Interviewer: The starting design is an 84-residue minibinder against a bacterial polymerase beta nucleotidyltransferase domain-containing protein.

Target sequence: MILRDKDKQVLTLLFSSINSPIEVIAYGSRVNNTAHEGSDLDLVIRTKNHEPISLSIYSNLVEKIRQSNIPFLVELRDWNTLPTSFHKQIEKNCTIIYSNIN

Starting binder: NSRRAREEAVKKLFFTLLLLGRDVDRARVQIEKVAAREGVSRGALEKIIKETIPAVAKSKREYRRKVARRRARVATGQKPAAAQ

Predicted starting complex, target first:
């Protein structure tokens, strides 16, 4: 996966502020080796039981990501808003970039 | 914790649903349930919907501009004119 360590550290710090059990999954061009440093980072967040994420948690994450100094677009989606067919596509080729699920 | 606070919470909810990529019609159904629960009138809800759709688009444009300025600074190591 193409992602600067600096940017990963920023994202990890932001996600670590979430006390509920979540994982954040990268997919798309940065995972399938078709990306460059300026490519969008496609992320999806899901809870331990794949239940909908708290929308207040989601909106706070997006605000913090957008206030960061990351020099490419970070697109964060909720697993539960994606069609089931898209779930299968993500699971075929993805990387877990953050997890506080044991 | 007034009517205004409840309306603002519904507005932020709808904004968030659209931002995460939920289809507009599905997001509308979801916030209608929340608005009924929170006592937000139908008229207030329709105004929220009308205002929020363009607000999401504006927010996305502002984010893209911010990122473009960040990219320009990284690429040159200088203060490019586009950042001003």
């Amino acid at each position: 996966m193409i992602l600067r360590d600096k940017d990963k550290q920023v994202l990890t710090l932001l996600f670590s502020s979430i006390n509920s059990p979540i994982e954040v999954i990268a997919y798309g061009s940065r995972v399938n080796n078709t990306a460059h440093e300026g490519s969008d980072l496609d992320l999806v967040i899901r809870t331990k039981n794949h239940e909908p994420i708290s929308l207040s948690i989601y909106s706070n994450l997006v605000e913090k990501i957008r206030q960061s100094n990351i020099p490419f677009l970070v697109e964060l989606r909720d697993w539960n808003t994606l069609p089931t067919s898209f779930h299968k596509q993500i699971e075929k080729n993805c990387t877990i970039i953050y997890s506080n699920i044991n | 914790n007034s009517r205004r606070a409840r309306e603002e919470a519904v507005k932020k909810l709808f904004f968030t649903l659209l931002l995460l990529g939920r289809d507009v019609d599905r997001a509308r159904v979801q916030i209608e349930k929340v608005a009924a629960r929170e006592g937000v009138s139908r008229g207030a809800l329709e105004k929220i919907i009308k205002e929020t759709i363009p607000a999401v688009a504006k927010s996305k444009r502002e984010y893209r501009r911010k990122v473009a300025r960040r990219r320009a600074r990284v690429a040159t190591g200088q203060k490019p004119a586009a950042a001003q």

How does it sit on the target?

Designer: All the structures and binding outcomes here are computed, with no measurements behind them. On the binder's first helix, T16 rests on target L55, L19 on target V62, and L20 on target Y58 and T81. Along its third helix, Y63, R64, V67, R71 and V74 cover target P71, F72 and L73. Binder S59 hydrogen-bonds to target R66, while binder Y63 and R70 hydrogen-bond to the target's backbone.

Interviewer: The first mutation is Y63->A. This tyrosine lies against target R66 and L73 and hydrogen-bonds to the backbone of target V74. Does the design bind better with alanine?

Designer: No, it is predicted to bind far worse, and no reliable bound arrangement emerges. Alanine has neither ring nor hydroxyl, so it probably gives up the packing and the hydrogen bond together.

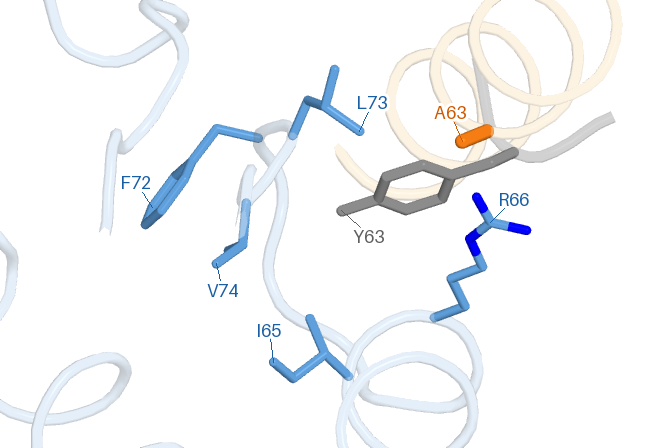
Binder Y63->A near target R66, L73 and V74, with the old side chain gray, the new one orange and target residues blue. Each close-up shows one of several predicted models, with close polar atoms joined by dashes; only those that persist from model to model count as bonds in the text.

Interviewer: Binder L20 sits against target Y58 and T81. Would L20->R hurt the binder's grip?

Designer: Yes, it is expected to weaken binding. Arginine keeps those neighbors, reaches target L55, forms a salt bridge with target D78, and hydrogen-bonds to the backbone of target I53 and S54. Partly burying a charge may cost more than these contacts repay.

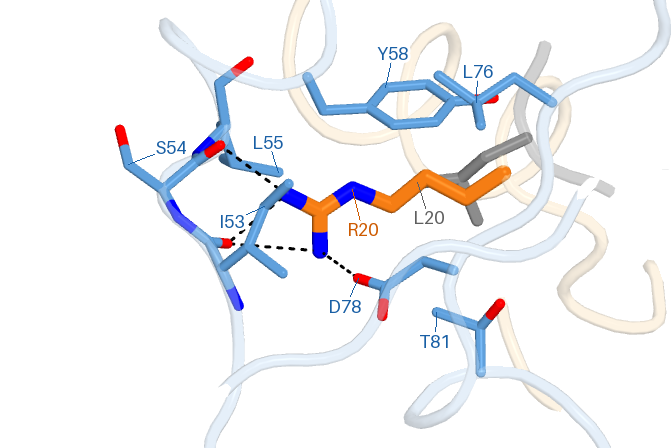
Binder L20->R with target I53, S54, L55, Y58, D78 and T81.

Interviewer: Y63->F keeps the ring that meets target R66 and L73 and removes the hydroxyl that bonds to target V74. Is that harmful or helpful?

Designer: Very harmful, by the prediction. Again the binder cannot be placed with confidence. Since only the hydroxyl is missing, its bond to the target backbone looks central.

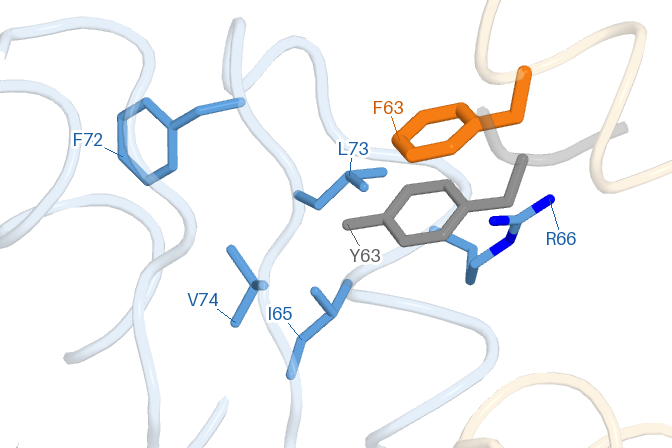
Binder Y63->F with target R66, L73 and V74.

Interviewer: Next door, binder R64 leans on target L73. Does R64->V help, hurt, or come out neutral?

Designer: It is modelled as neutral, so the start remains the running best. Valine still meets target L73, and binder L19 picks up target Y58. Position 64 seems to supply a hydrocarbon contact that needs no charge.

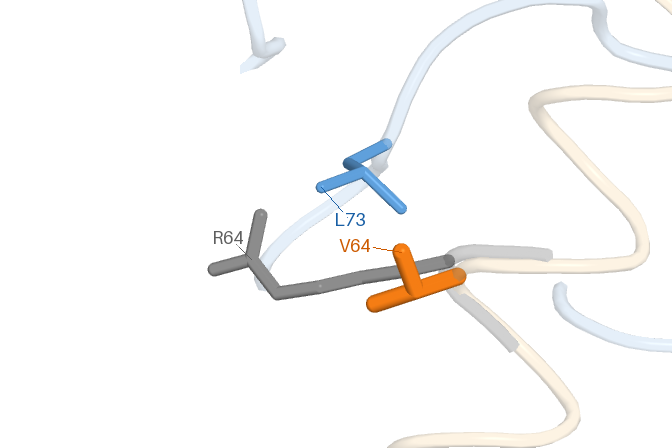
Binder R64->V beside target L73.

Interviewer: Binder L13, in the first helix, only grazes target L55. Is binding better with L13->A?

Designer: Yes, predicted binding improves, and this becomes the running best. Alanine grazes target L55 too, so the contacts don't explain the gain. A small, helix-friendly residue may let this segment settle more easily.

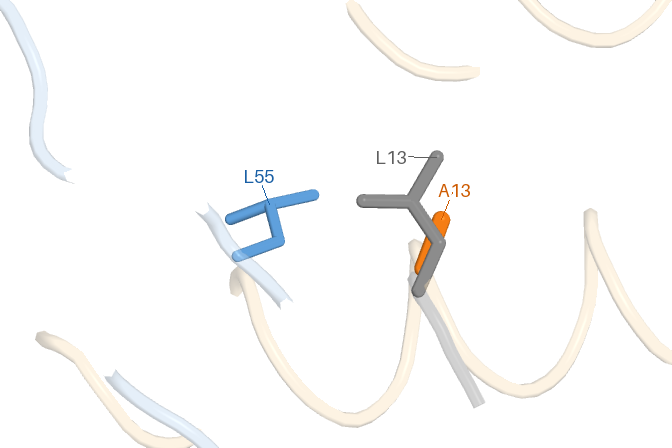
Binder L13->A beside target L55.

Interviewer: With A13 in place, binder Y63 still meets target R66, L73 and V74. Would Y63->Q loosen the grip?

Designer: Yes, the computed binding is far weaker. Glutamine touches target R66 and L73 but misses the bond to target V74. Backbone hydrogen bonds from binder S59 to target R66 and from binder R71 to target G38 also go. The site apparently needs a hydrogen-bonding group held at tyrosine's reach.

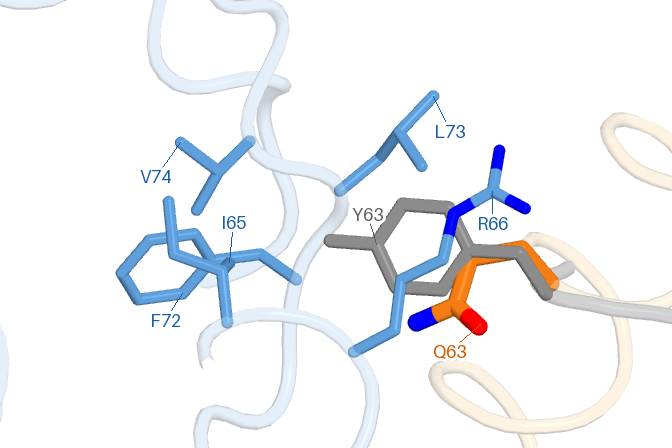
Binder Y63->Q with target R66, L73 and V74.

Interviewer: Binder K79, in the loop after the third helix, has no lasting target contact. Is K79->E harmful or helpful to the complex?

Designer: It is predicted to be helpful, and joins A13 in the running best. Glutamate forms salt bridges with target R4 and K6, which would tend to repel lysine. That pairing seems to outweigh losing the backbone hydrogen bonds from binder S59 to target R66 and binder R71 to target G38.

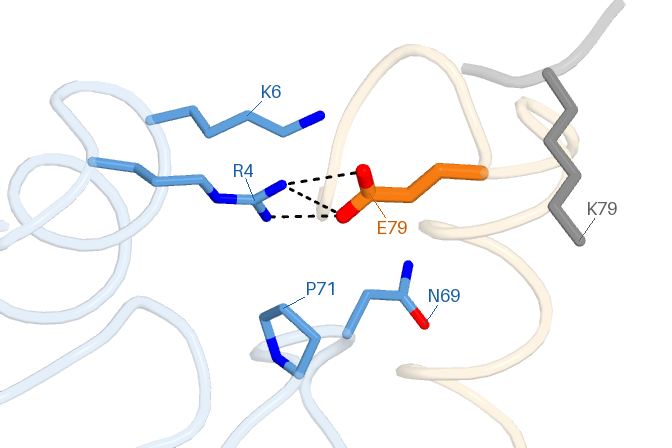
Binder K79->E near target R4 and K6, with the old binder laid onto the new pose.

Interviewer: Binder L19 nestles against target Y58 and V62, with a backbone hydrogen bond to that tyrosine. How do you rate L19->P?

Designer: It hurts predicted binding badly. Proline only brushes target E75 and R77, binder L20 loses target Y58, and binder L17 shifts from target L55 to T81. Proline lacks a backbone amide hydrogen and probably distorts the first helix.

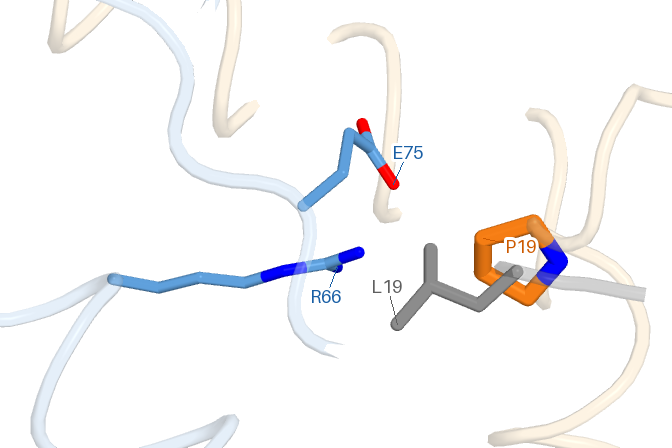
Binder L19->P near target R66 and E75, with the old binder laid onto the new pose.

Interviewer: Back to binder L20, on target Y58 and T81. Does L20->Y give better binding?

Designer: No, it is expected to be worse. Tyrosine keeps those contacts, adds target I53, L55 and D78, and bonds to the backbone of target I53. As with arginine, touching more is no advantage, which suggests the spot prefers a smaller, fully nonpolar side chain.

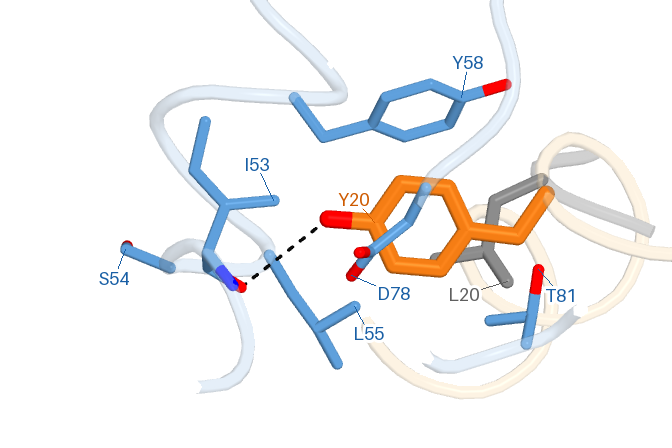
Binder L20->Y with target I53, L55, Y58, D78 and T81.

Interviewer: Binder S59, in the third helix, hydrogen-bonds to target R66. Would S59->Y hurt the grip?

Designer: No, predicted binding holds steady, and serine stays. Tyrosine lies on target V62 and R66 and bonds to target E63. Binder E62 and K66 also engage target R66, while binder R71 loses a bond to the backbone of target P71. The gains and losses may cancel.

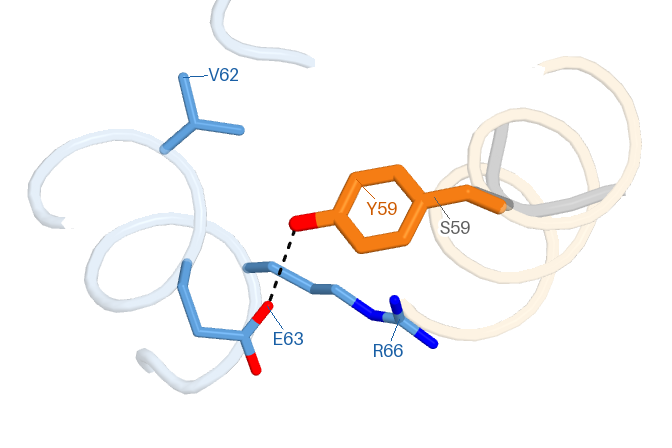
Binder S59->Y with target V62, E63 and R66.

Interviewer: Further along that helix, binder V67 fits against target F72 and L73. Is V67->Y harmful or helpful?

Designer: Severely harmful in the prediction, which leaves no dependable complex to inspect. A plausible reason is that a space suited to valine cannot take a large ring without pushing the helix away.

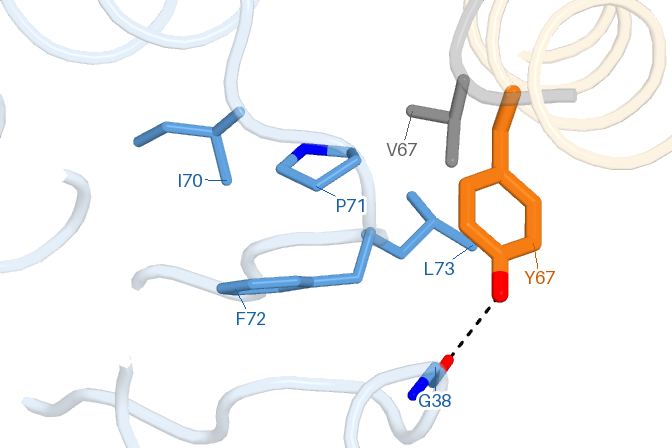
Binder V67->Y with target P71, F72 and L73.

Interviewer: Binder A81, in the tail loop, makes no persistent target contact. Does A81->W help, hurt, or do neither?

Designer: It hurts the modelled binding. Tryptophan finds no stable partner either, and binder R71 loses its packing and hydrogen bond with target P71. The added bulk may disturb how this end of the binder sits.

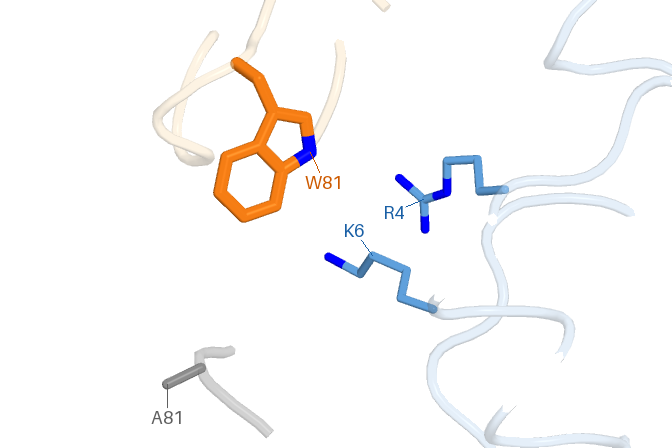
Binder A81->W near target R4 and K6, with the old binder laid onto the new pose.

Interviewer: Binder G21 ends the first helix, just within reach of target R77. Does the design bind better with G21->Y?

Designer: Yes, it is predicted to, and the running best now carries A13, E79 and Y21. The ring settles on target T81, and binder L20 gains target D78. Binder R22 forms a salt bridge with target E75, though it also nears the like charge of target R77, and binder R71 loses its bond to the backbone of target P71. The wider contact around the helix end probably accounts for the gain.

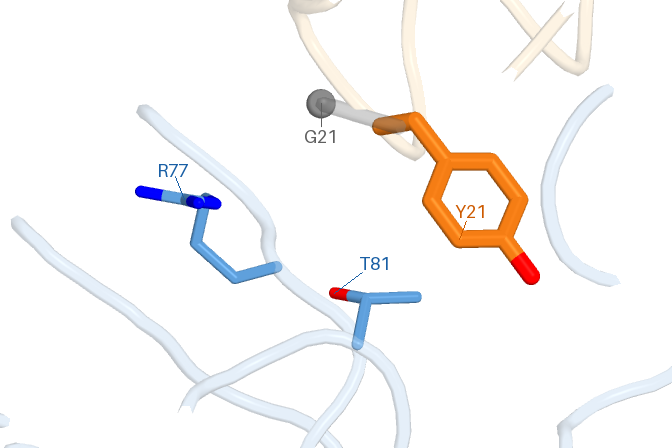
Binder G21->Y with target R77 and T81.

Interviewer: Binder R6, early in the first helix, has no regular contact with the target. Would R6->K weaken the hold?

Designer: No, binding is expected to stay level, and arginine remains. Lysine makes no steady contact either, as suits a swap between positive residues away from the interface.

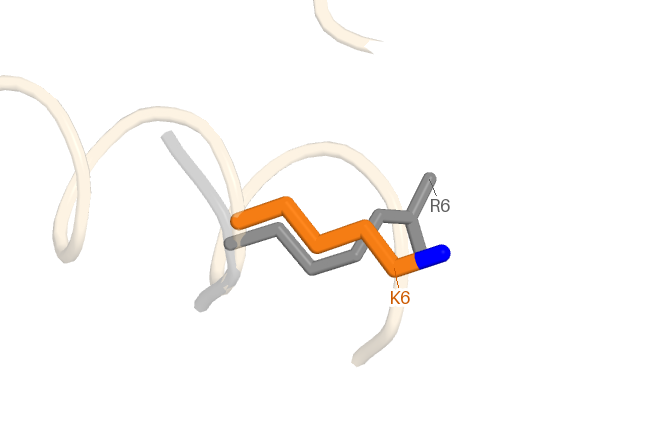
Binder R6->K, with no target residue close enough to be drawn.

Interviewer: Binder K60, in the third helix, skims target R66. Is K60->E harmful or helpful?

Designer: Neither; it is computed to be roughly neutral and isn't carried forward. Glutamate does form a salt bridge with target R66, but competition from water may leave that pairing worth little.

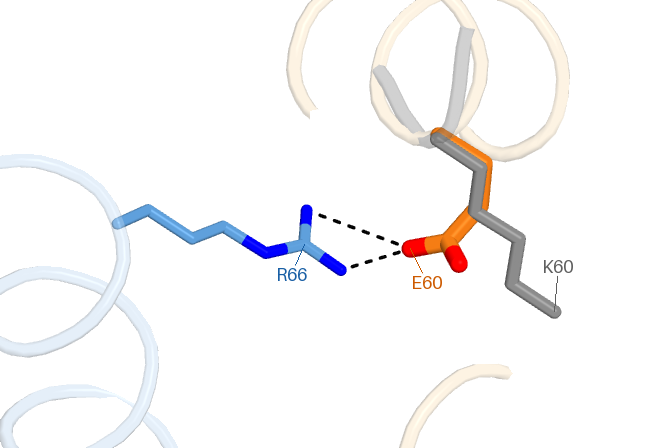
Binder K60->E beside target R66.

Interviewer: With Y21 present, binder L19 keeps its backbone hydrogen bond to target Y58. How does L19->P rate in this setting?

Designer: It hurts predicted binding, though less drastically than before. Proline loses the bond and scarcely reaches target Y58. Binder K60 now pairs with target E75 but approaches the positive target R66. A distorted helix is again the likely cause.

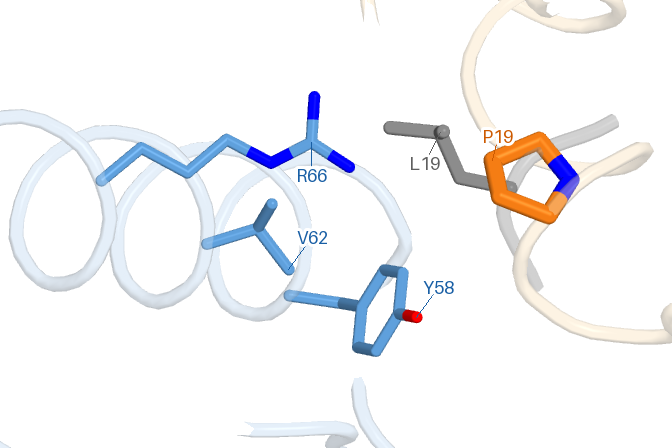
Binder L19->P with target Y58, V62 and R66.

Interviewer: Binder R70, in the third helix, bonds to the backbone of target R66, S68 and I70 and lies along target N69 and P71. Is binding better with R70->I?

Designer: No, it is predicted to be about the same, so arginine stays. Isoleucine keeps the packing without the hydrogen bonds. Binder K66 now bonds to the backbone of target R66, Q67 and S68, and may compensate.

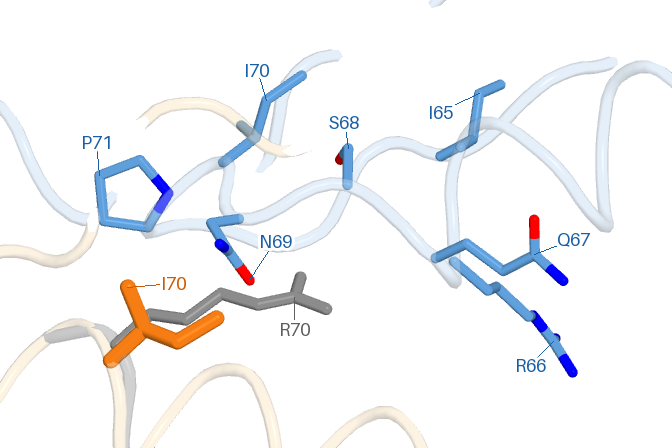
Binder R70->I with target R66, S68, N69, I70 and P71.

Interviewer: Its neighbor, binder R71, rests on target P71. Would R71->E hurt the grip?

Designer: No, modelled binding holds steady, and the running best is unchanged. Glutamate makes only glancing contact with target P71, so arginine's packing there seems to contribute little.

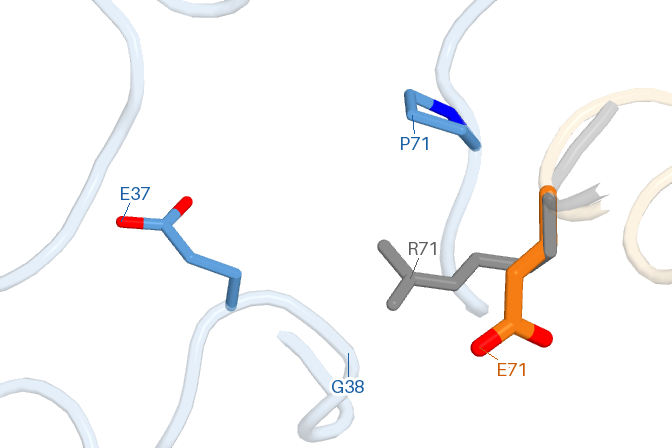
Binder R71->E with target E37, G38 and P71.

Interviewer: Binder K66, on the same helix, lightly brushes target R66. Is K66->Q harmful or helpful?

Designer: Neither, by the prediction, and lysine stays. Glutamine brushes the same residue, while binder L20 loses its contact with target D78. With binder R70 present, position 66 appears peripheral.

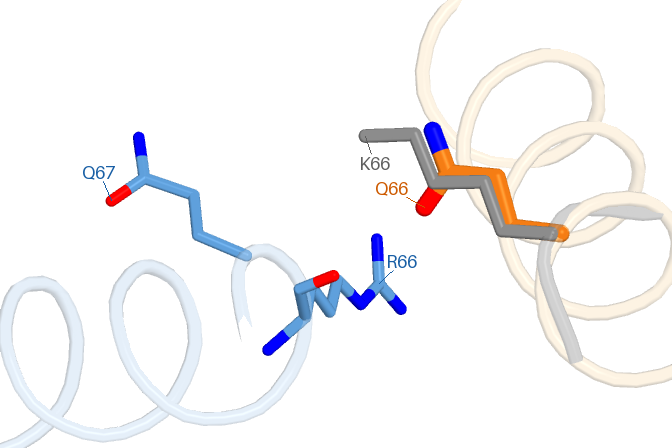
Binder K66->Q with target R66 and Q67.

Interviewer: Which design ranks best overall?

Designer: The one combining L13->A, G21->Y and K79->E. It is predicted to bind far better than the start, with a confidently modelled interface.

Its sequence: NSRRAREEAVKKAFFTLLLLYRDVDRARVQIEKVAAREGVSRGALEKIIKETIPAVAKSKREYRRKVARRRARVATGQEPAAAQ

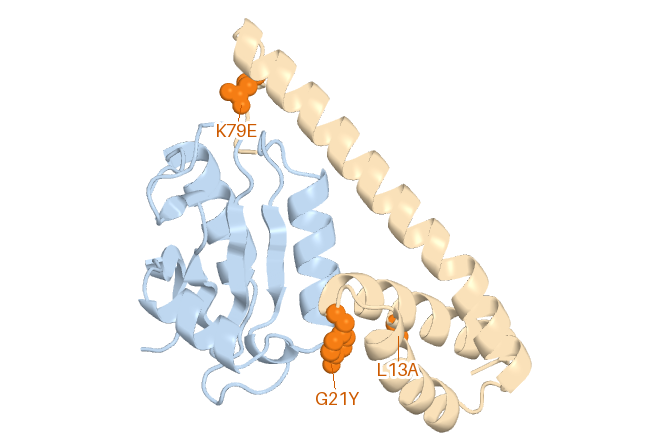
The whole final complex, with the target pale blue, the binder pale orange and side chains that differ from the start as orange spheres.

Interviewer: What does this target want from a binder?

Designer: The predictions favor a third helix anchored by tyrosine at 63, whose ring covers target R66 and L73 while its hydroxyl reaches the backbone of target V74. Beside it they favor a compact nonpolar residue such as valine at 67, against target F72 and L73.

On the binder's first helix, they favor leucines at 19 and 20 around target Y58, a small alanine at 13, and tyrosine at 21 against target T81. In the tail, they favor an acidic residue at 79, facing target R4 and K6. Binder positions 6, 59, 60, 64, 66, 70 and 71 each tolerate the one substitution tried.

They argue against replacing binder Y63, even with phenylalanine, and against proline at 19, large polar side chains at 20, and bulky aromatics at 67 or 81. Extra contacts alone don't ensure better predicted binding, so each side chain should match its site in size and chemistry.